User: The target is an N-acetyltransferase domain-containing protein from Aeromonas.

Target sequence: MPTELRQLQASDAPALQRLFELAPAYQAAISHAPLCAQAAEEALTACPPTLPFSKRVIGCWEAGKLTAVLDLLRGYPEPTTAYLGLLLVGEPWQGAGRGQALYLHACTLARAWGATRLRLSVIASNEVALSFWQRRGFTECYRRELAGYRAEVIVLERAIDPAPSGHAPSLSPLTD

Starting minibinder: MSEERRRRARANYEAVRAMLERYRASGGRDEALRREIINAIEFLLLTKPFPENRRLLEEILEEVRR

Predicted complex (target, then binder):
Amino acid sequence: MPTELRQLQASDAPALQRLFELAPAYQAAISHAPLCAQAAEEALTACPPTLPFSKRVIGCWEAGKLTAVLDLLRGYPEPTTAYLGLLLVGEPWQGAGRGQALYLHACTLARAWGATRLRLSVIASNEVALSFWQRRGFTECYRRELAGYRAEVIVLERAIDPAPSGHAPSLSPLTD
Amino acid sequence: MSEERRRRARANYEAVRAMLERYRASGGRDEALRREIINAIEFLLLTKPFPENRRLLEEILEEVRR
Repeated sequence: MPTELRQLQASDAPALQRLFELAPAYQAAISHAPLCAQAAEEALTACPPTLPFSKRVIGCWEAGKLTAVLDLLRGYPEPTTAYLGLLLVGEPWQGAGRGQALYLHACTLARAWGATRLRLSVIASNEVALSFWQRRGFTECYRRELAGYRAEVIVLERAIDPAPSGHAPSLSPLTD
Repeated sequence: MSEERRRRARANYEAVRAMLERYRASGGRDEALRREIINAIEFLLLTKPFPENRRLLEEILEEVRR
């Protein structure tokens, strides 16, 4: 079945909420609280308060279902950094390389934006995510306790090579 | 740049302060604004290695979560 990558809009919040509901292990790994009913709406709009950034929330669609999501923020916290806010694969669709494919897509976008670094945060109790990122060369910048999370928040960062001059990669389906 | 980073940090903190003043004026009843403040602060705290306003932001977070 063909895979389609497309940017989510506000009207996609119900599909994104269903995707979050299909990732209960993720919710349990990061928080003591159950999934908030507004989680998808908040994920679609969350950004730094002073900067109208190009936020890209990109959904992976297969047979009309949203199976995975990538949240990437351009130019934050520094102009040459892309911030990866979320990379999530619904549990029915895990184990088939979708996380890696979305990560490579994020790298392609970040390079097209001229970013030289990727940055993200992982909750220390989310050992699967921490291992995933460490295997991809991310290293810890710092960590600290933050109320509301099950464990310390760890900020990870990785340098990326710049994109070739004058070419922006296509936002094609994962099968391209 | 150290000065550019301090200016950005100040601007972000002032934006959060402005939201807090509106939230207080609502008598703590504007739930959408409360969530917006929490989201903004959590985003700032998660993404900066050395936030100059860390303690002040955490105090706001404690207030709105009460």

Reply: All structures and binding outcomes here are computed predictions, with nothing measured in an assay.

User: Does the binder attach better after Leu45→Phe, Pro49→Tyr and Glu58→Thr?

Reply: No, it is predicted to attach less well. In the starting design, Leu45 in helix 2 rests on target Leu146, Pro49 in the following loop rests on target Tyr142, and Glu58 in helix 3 has no lasting contact. The mutant has no reliable pose. The larger aromatic rings may crowd the interface, and the starting design remains the parent.

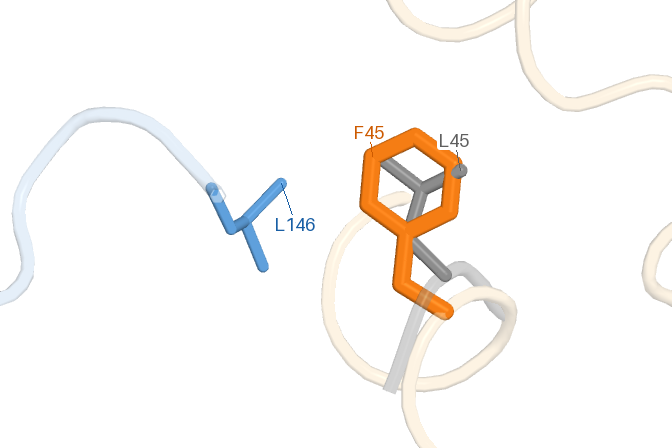
Leu45→Phe near target Leu146, overlaid on the parent's pose, with the old side chain gray, the new one orange and target residues blue. These views use one predicted model apiece and draw its polar contacts as dashes; the text follows the consensus of the predictions, so the two can differ.

User: Characterise the binding outcome of Thr47→Asp and Pro49→Asp.

Reply: Predicted binding improves, making this the new parent. Loop residue Thr47 hydrogen-bonds to target Tyr76 and touches Tyr83, whereas Asp47 makes a backbone hydrogen bond with target Arg144. Asp49 gives up proline's contact with target Tyr142, which gains a backbone hydrogen bond with binder Leu46. An acidic loop plausibly suits the target's nearby Arg119 and Arg144, although neither aspartate shows a salt bridge here.

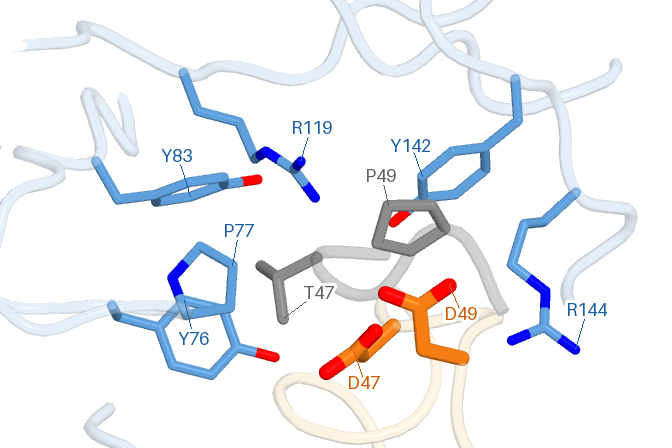
Thr47→Asp and Pro49→Asp with target Tyr76, Tyr83, Arg119, Tyr142 and Arg144.

User: Rate Arg5→Phe, Val16→Glu and Phe43→Met as a modification.

Reply: Very harmful, the predictions suggest. In the parent's helix 1, Arg5 forms a salt bridge with target Glu78 and Val16 grazes target Pro49. Phe43 in helix 2 nestles among target Cys47, Pro48, Leu73, Tyr76 and Tyr83. No dependable pose emerges, perhaps because the salt bridge is impossible and flexible methionine fills that pocket less well than a flat ring.

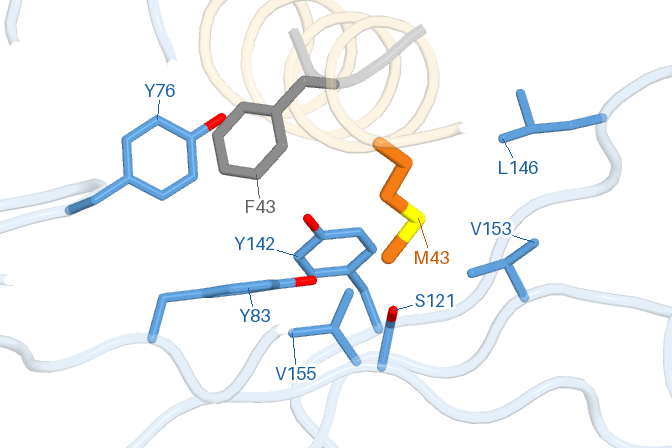
Phe43→Met with target Tyr76, Tyr83, Tyr142 and Leu146.

User: Do Ala11→Gly and Ala15→Ser help the binder attach?

Reply: No, attachment is expected to weaken. Both alanines sit in helix 1, Ala11 brushing target Thr50 and Ala15 lying against target Pro49. The mutant's placement is uncertain. Glycine may loosen the helix, and serine puts a polar group where a methyl meets a nonpolar ring.

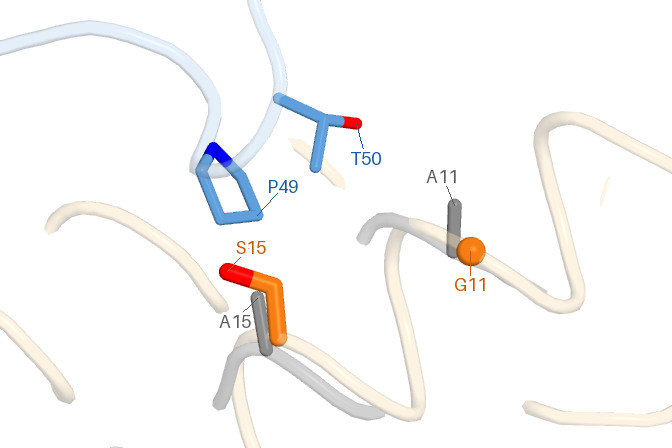
Ala15→Ser and Ala11→Gly beside target Pro49 and Thr50.

User: What is the binding outcome of Met19→Phe, Asn39→Val and Leu44→Ala?

Reply: Severely impaired binding is predicted, with no trustworthy pose. Target Pro49 is touched lightly by the parent's Met19 in helix 1 and more fully by its Leu44 in helix 2, while Asn39 lies against target Glu42. Shortening Leu44 may leave a hydrophobic gap, and valine is a poor helix former, but their effects cannot be separated.

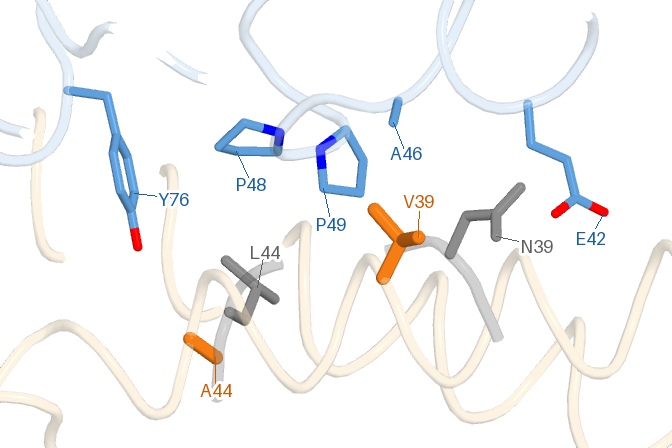
Asn39→Val and Leu44→Ala with target Glu42, Ala46, Pro48, Pro49 and Tyr76.

User: How do Ala11→Gly, Phe43→Asn and Arg54→Lys rate?

Reply: Strongly harmful, by prediction. Besides Ala11's light touch on target Thr50, the parent has Phe43 in its pocket and Arg54, in helix 3, against target Arg144 and hydrogen-bonded to the backbone of Glu145. The mutant cannot be placed with confidence. Small, polar asparagine seems a poor match for a largely hydrophobic pocket, though the other mutations may contribute.

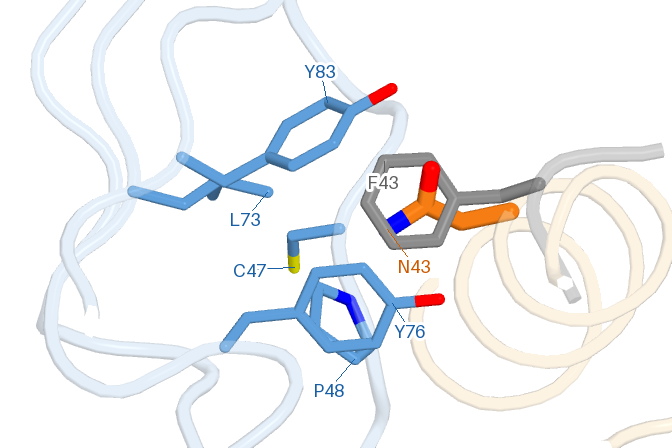
Phe43→Asn among target Cys47, Pro48, Leu73, Tyr76 and Tyr83.

User: Is attachment better with Arg5→Phe, Asn39→Trp and Leu46→Gln?

Reply: No, it is predicted to be far poorer, and the pose is unresolved. The parent's Leu46, at the end of helix 2, leans on target Leu146 and Val153, a greasy patch that glutamine probably suits less well. The design also removes Arg5's charged partner for target Glu78 and puts a bulky ring where Asn39 meets target Glu42.

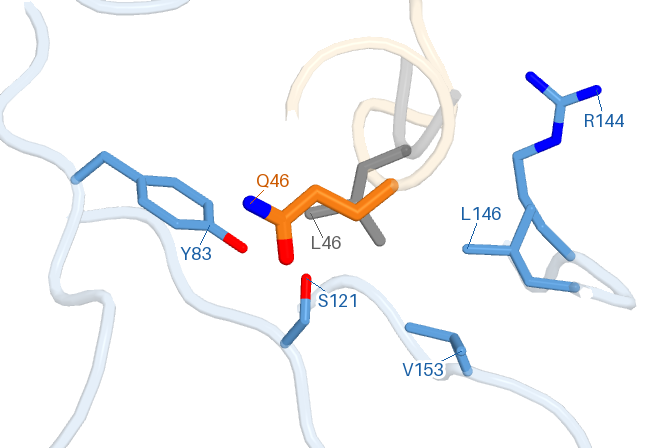
Leu46→Gln overlaid on the parent's pose, near target Ser121, Leu146 and Val153.

User: Characterise the effect of Asn12→Leu, Phe43→Tyr and Lys48→Glu.

Reply: Computed binding is impaired, without a reliable pose. In helix 1 of the parent, Asn12 hydrogen-bonds to both the side chain and backbone of target Thr50, which leucine's side chain cannot do. Tyr43 adds a hydroxyl to the pocket ring, and Glu48 reverses the charge of a loop residue resting on target Tyr142. Any of these could matter.

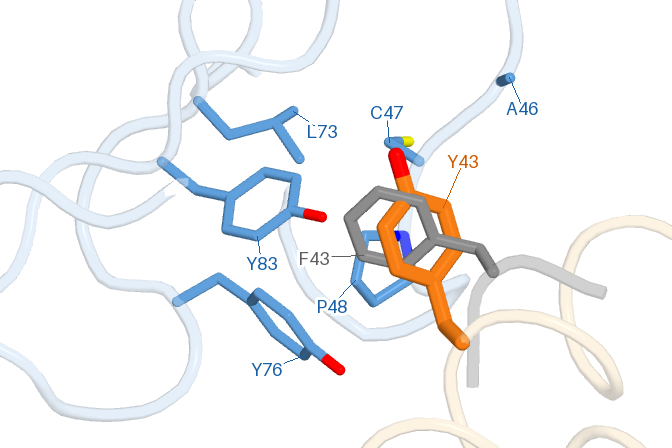
Phe43→Tyr among target Ala46, Cys47, Pro48, Leu73, Tyr76 and Tyr83.

User: Rate Asn12→Glu, Asp47→Pro and Arg54→Glu.

Reply: Most likely neutral, according to the predictions, so the parent stays. Glu12 still touches target Thr50 but loses the hydrogen bonds. Pro47 trades the backbone bond with target Arg144 for packing on Tyr76, Pro77 and Tyr83 and backbone bonds with Arg119 and Tyr142. Glu54 turns a like-charge encounter with target Arg144 into a salt bridge. Gains and losses may cancel.

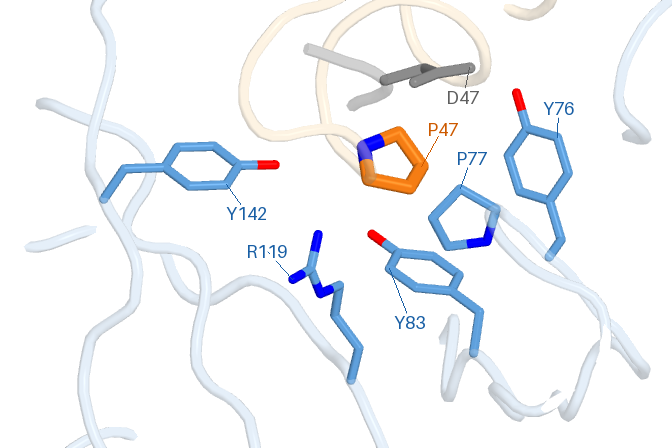
Asp47→Pro with target Tyr76, Pro77, Tyr83, Arg119 and Tyr142, the old binder overlaid on the new pose.

User: Does the binder attach better after Phe43→Tyr, Asp47→Phe and Lys48→Glu?

Reply: Yes, it is predicted to attach better, and this design becomes the parent. Tyr43 keeps the pocket and adds a hydrogen bond to the backbone of target Ala46. Phe47 spreads across target Tyr76, Pro77, Tyr83, Arg119, Tyr142 and Val155. Glu48 exchanges lysine's contact with target Tyr142 for a backbone bond with Arg144, which now also forms a salt bridge with binder Asp49. Tyr43 and Glu48 fared worse alongside Leu12, so their company evidently matters.

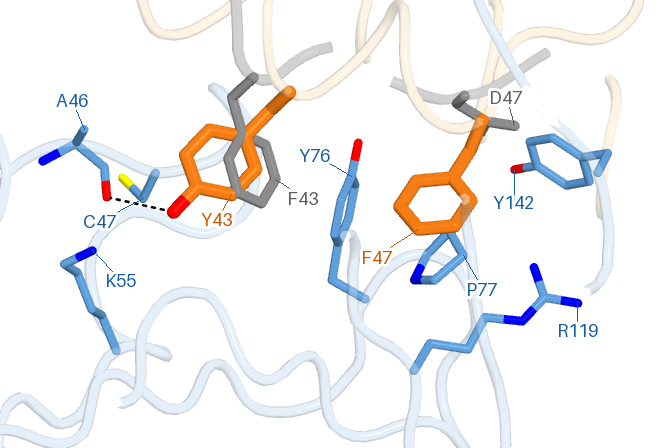
Phe43→Tyr and Asp47→Phe with target Ala46, Cys47, Tyr76, Pro77, Arg119 and Tyr142.

User: What happens to binding with Tyr43→His, Phe47→Tyr and Glu48→Ala?

Reply: It is predicted to drop sharply, and no convincing pose remains. Histidine is smaller and more polar than Tyr43 and may underfill the pocket. Tyr47 must fit a hydroxyl into the site Phe47 occupies, and Ala48 removes a negative charge near target Arg144. Which matters most is unclear.

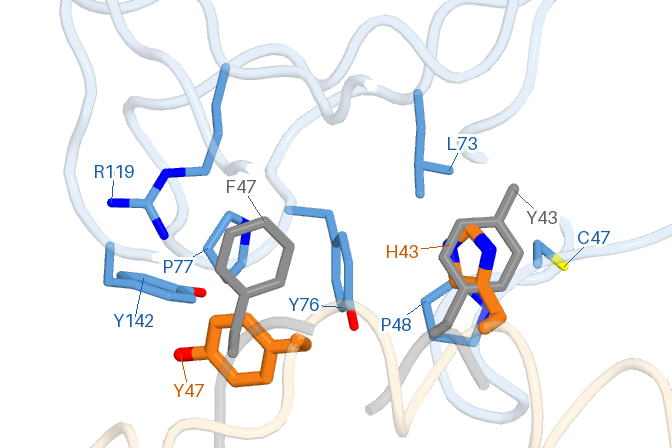
Tyr43→His and Phe47→Tyr with target Pro48, Leu73, Tyr76, Arg119 and Tyr142.

User: How would you rate Tyr43→Phe, Phe47→Asp and Leu56→Arg?

Reply: Highly beneficial in the predictions, giving a new parent. Phe43 retains the pocket packing without tyrosine's hydrogen bonds. Asp47 covers less than phenylalanine, touching target Tyr83 and Val155, but forms a salt bridge with Arg119 and a hydrogen bond to Tyr142. Position 56, in helix 3, has no stable target contact before or after.

The earlier parent with Phe43 and Asp47 differs only in having Lys48 and Leu56, so Glu48, Arg56 or both appear to make the difference. Perhaps removing lysine's positive charge lets the loop settle beside the target's arginines. The contacts explain no role for Arg56.

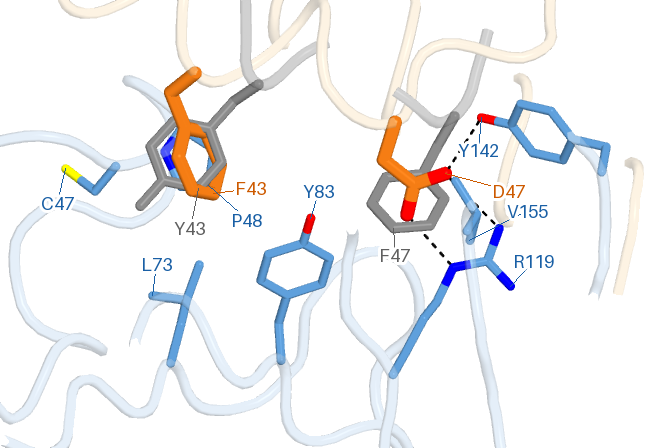
Tyr43→Phe and Phe47→Asp with target Pro48, Leu73, Tyr83, Arg119, Tyr142 and Val155.

User: Do Leu45→Phe, Glu48→Met and Asp49→Asn improve attachment?

Reply: No, much weaker attachment is expected, and the placement is unreliable. The parent's Leu45 rests on target Leu146 and makes a backbone bond with Arg144, while its Glu48 and Asp49 both contact target Tyr142. Stripping negative charge from the loop may hurt, as may the bulk of Phe45, now seen in another poorer design.

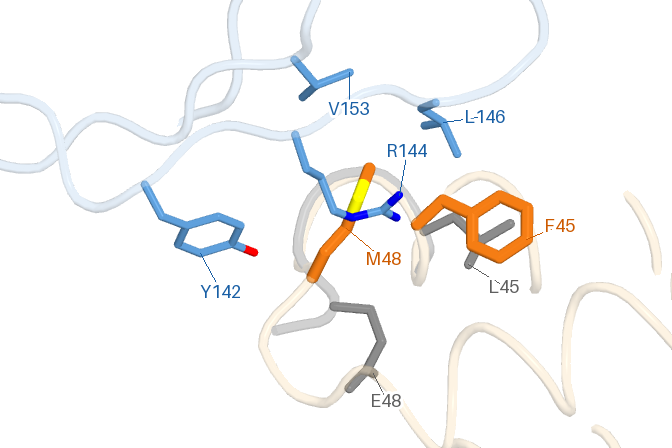
Leu45→Phe and Glu48→Met overlaid on the parent's pose, with target Tyr142, Arg144, Leu146 and Val153.

User: Characterise the outcome of Met1→Ser, Asn12→Gln and Phe43→Tyr.

Reply: Modelled binding is greatly impaired. Ser1 loses the N-terminal methionine's faint contact with target Glu78. Gln12 still touches target Pro49 and Thr50 but lacks asparagine's hydrogen bonds, while Tyr43 stays in the pocket and adds a backbone bond with target Tyr76. Binder Glu4 and Arg5 lose their packing on target Pro77 to Pro79, suggesting that helix 1 sits less snugly. Glu12 lost the same bonds in a neutral design, so that loss may not be the whole explanation.

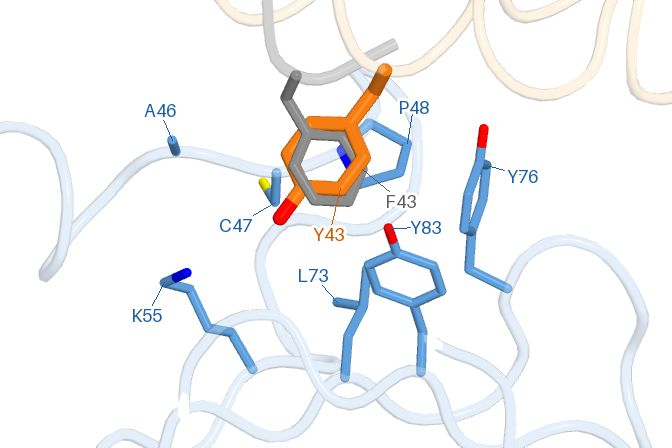
Phe43→Tyr with target Ala46, Cys47, Pro48, Leu73, Tyr76 and Tyr83.

User: Rate Met19→Leu, Asn39→Thr and Asp47→Thr.

Reply: Harmful, going by the predictions. Leu19 no longer reaches target Pro49. Asn39 hydrogen-bonds to target Thr45 and the backbone of Glu42, whereas Thr39 only touches Ala46. Thr47 hydrogen-bonds to target Tyr76 but cannot keep the salt bridge with Arg119. Binder Asp49 takes over that bridge, apparently without making up for the combined losses.

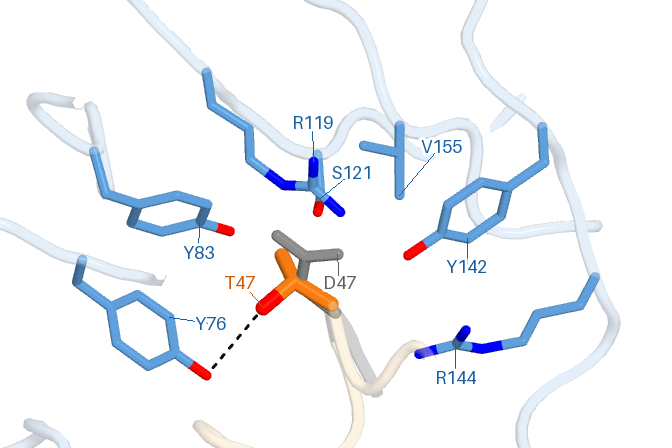
Asp47→Thr with target Tyr76, Tyr83, Arg119 and Tyr142.

User: Does the binder attach better with Asn39→Asp and Asp49→Ser?

Reply: No, it is predicted to attach far less well, with no credible pose. Asp39 cannot donate hydrogen bonds as asparagine's amide does, and its charge may repel target Glu42. Ser49 shortens a side chain resting on target Tyr142 and makes the loop less acidic. Either could be responsible.

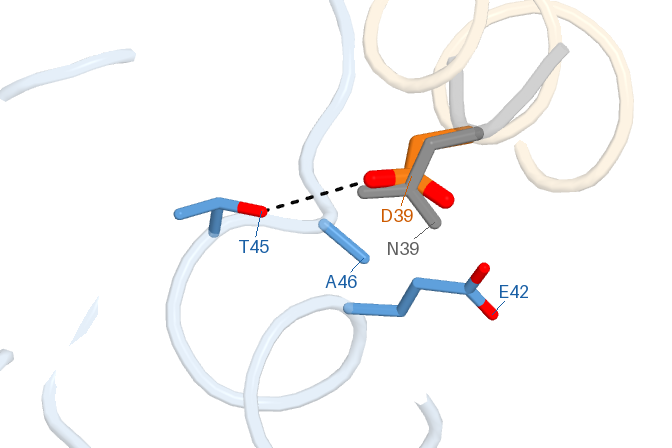
Asn39→Asp beside target Glu42, Thr45 and Ala46.

User: Which design is best overall?

Reply: The current parent, which carries Thr47→Asp, Lys48→Glu, Pro49→Asp and Leu56→Arg. It has a confidently modelled interface and is predicted to bind far better than the starting design.

Its sequence is: MSEERRRRARANYEAVRAMLERYRASGGRDEALRREIINAIEFLLLDEDFPENRRRLEEILEEVRR

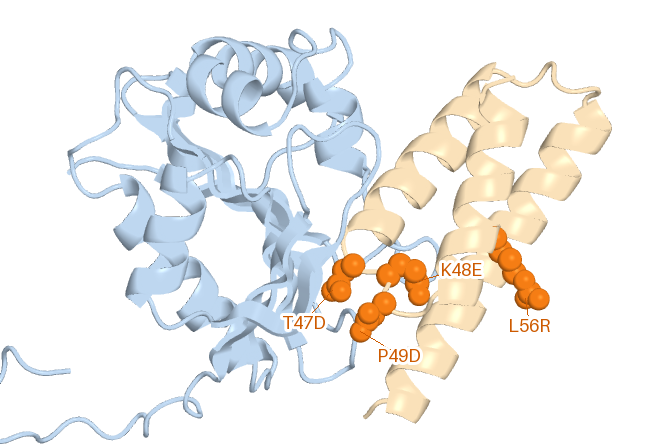
The whole final complex, with the target pale blue, the binder pale orange and side chains that differ from the start as orange spheres.

User: What does this target want from a binder?

Reply: The predictions favor a hydrophobic helix 2 followed by an acidic loop, though the mutations always came in groups, so individual roles are inferred. Binder Phe43 fills the pocket around target Pro48, Leu73, Tyr76 and Tyr83, with tyrosine workable in some contexts. Leucines at binder positions 44 to 46 cover target Pro49, Leu146 and Val153. Asp47, Glu48 and Asp49 suit the region around target Arg119, Tyr142 and Arg144, although position 47 also accommodates proline or phenylalanine.

At the edges, the predictions favor binder Asn12 against target Thr50, Asn39 against target Glu42 and Thr45, Ala15 and Met19 on target Pro49, and Arg5 near target Glu78. They disfavor designs with glycine at 11, methionine, asparagine or histidine at 43, alanine at 44, phenylalanine at 5 or 45, glutamine at 46, a replacement for Asn39, or neutral residues in place of the acids at 48 and 49.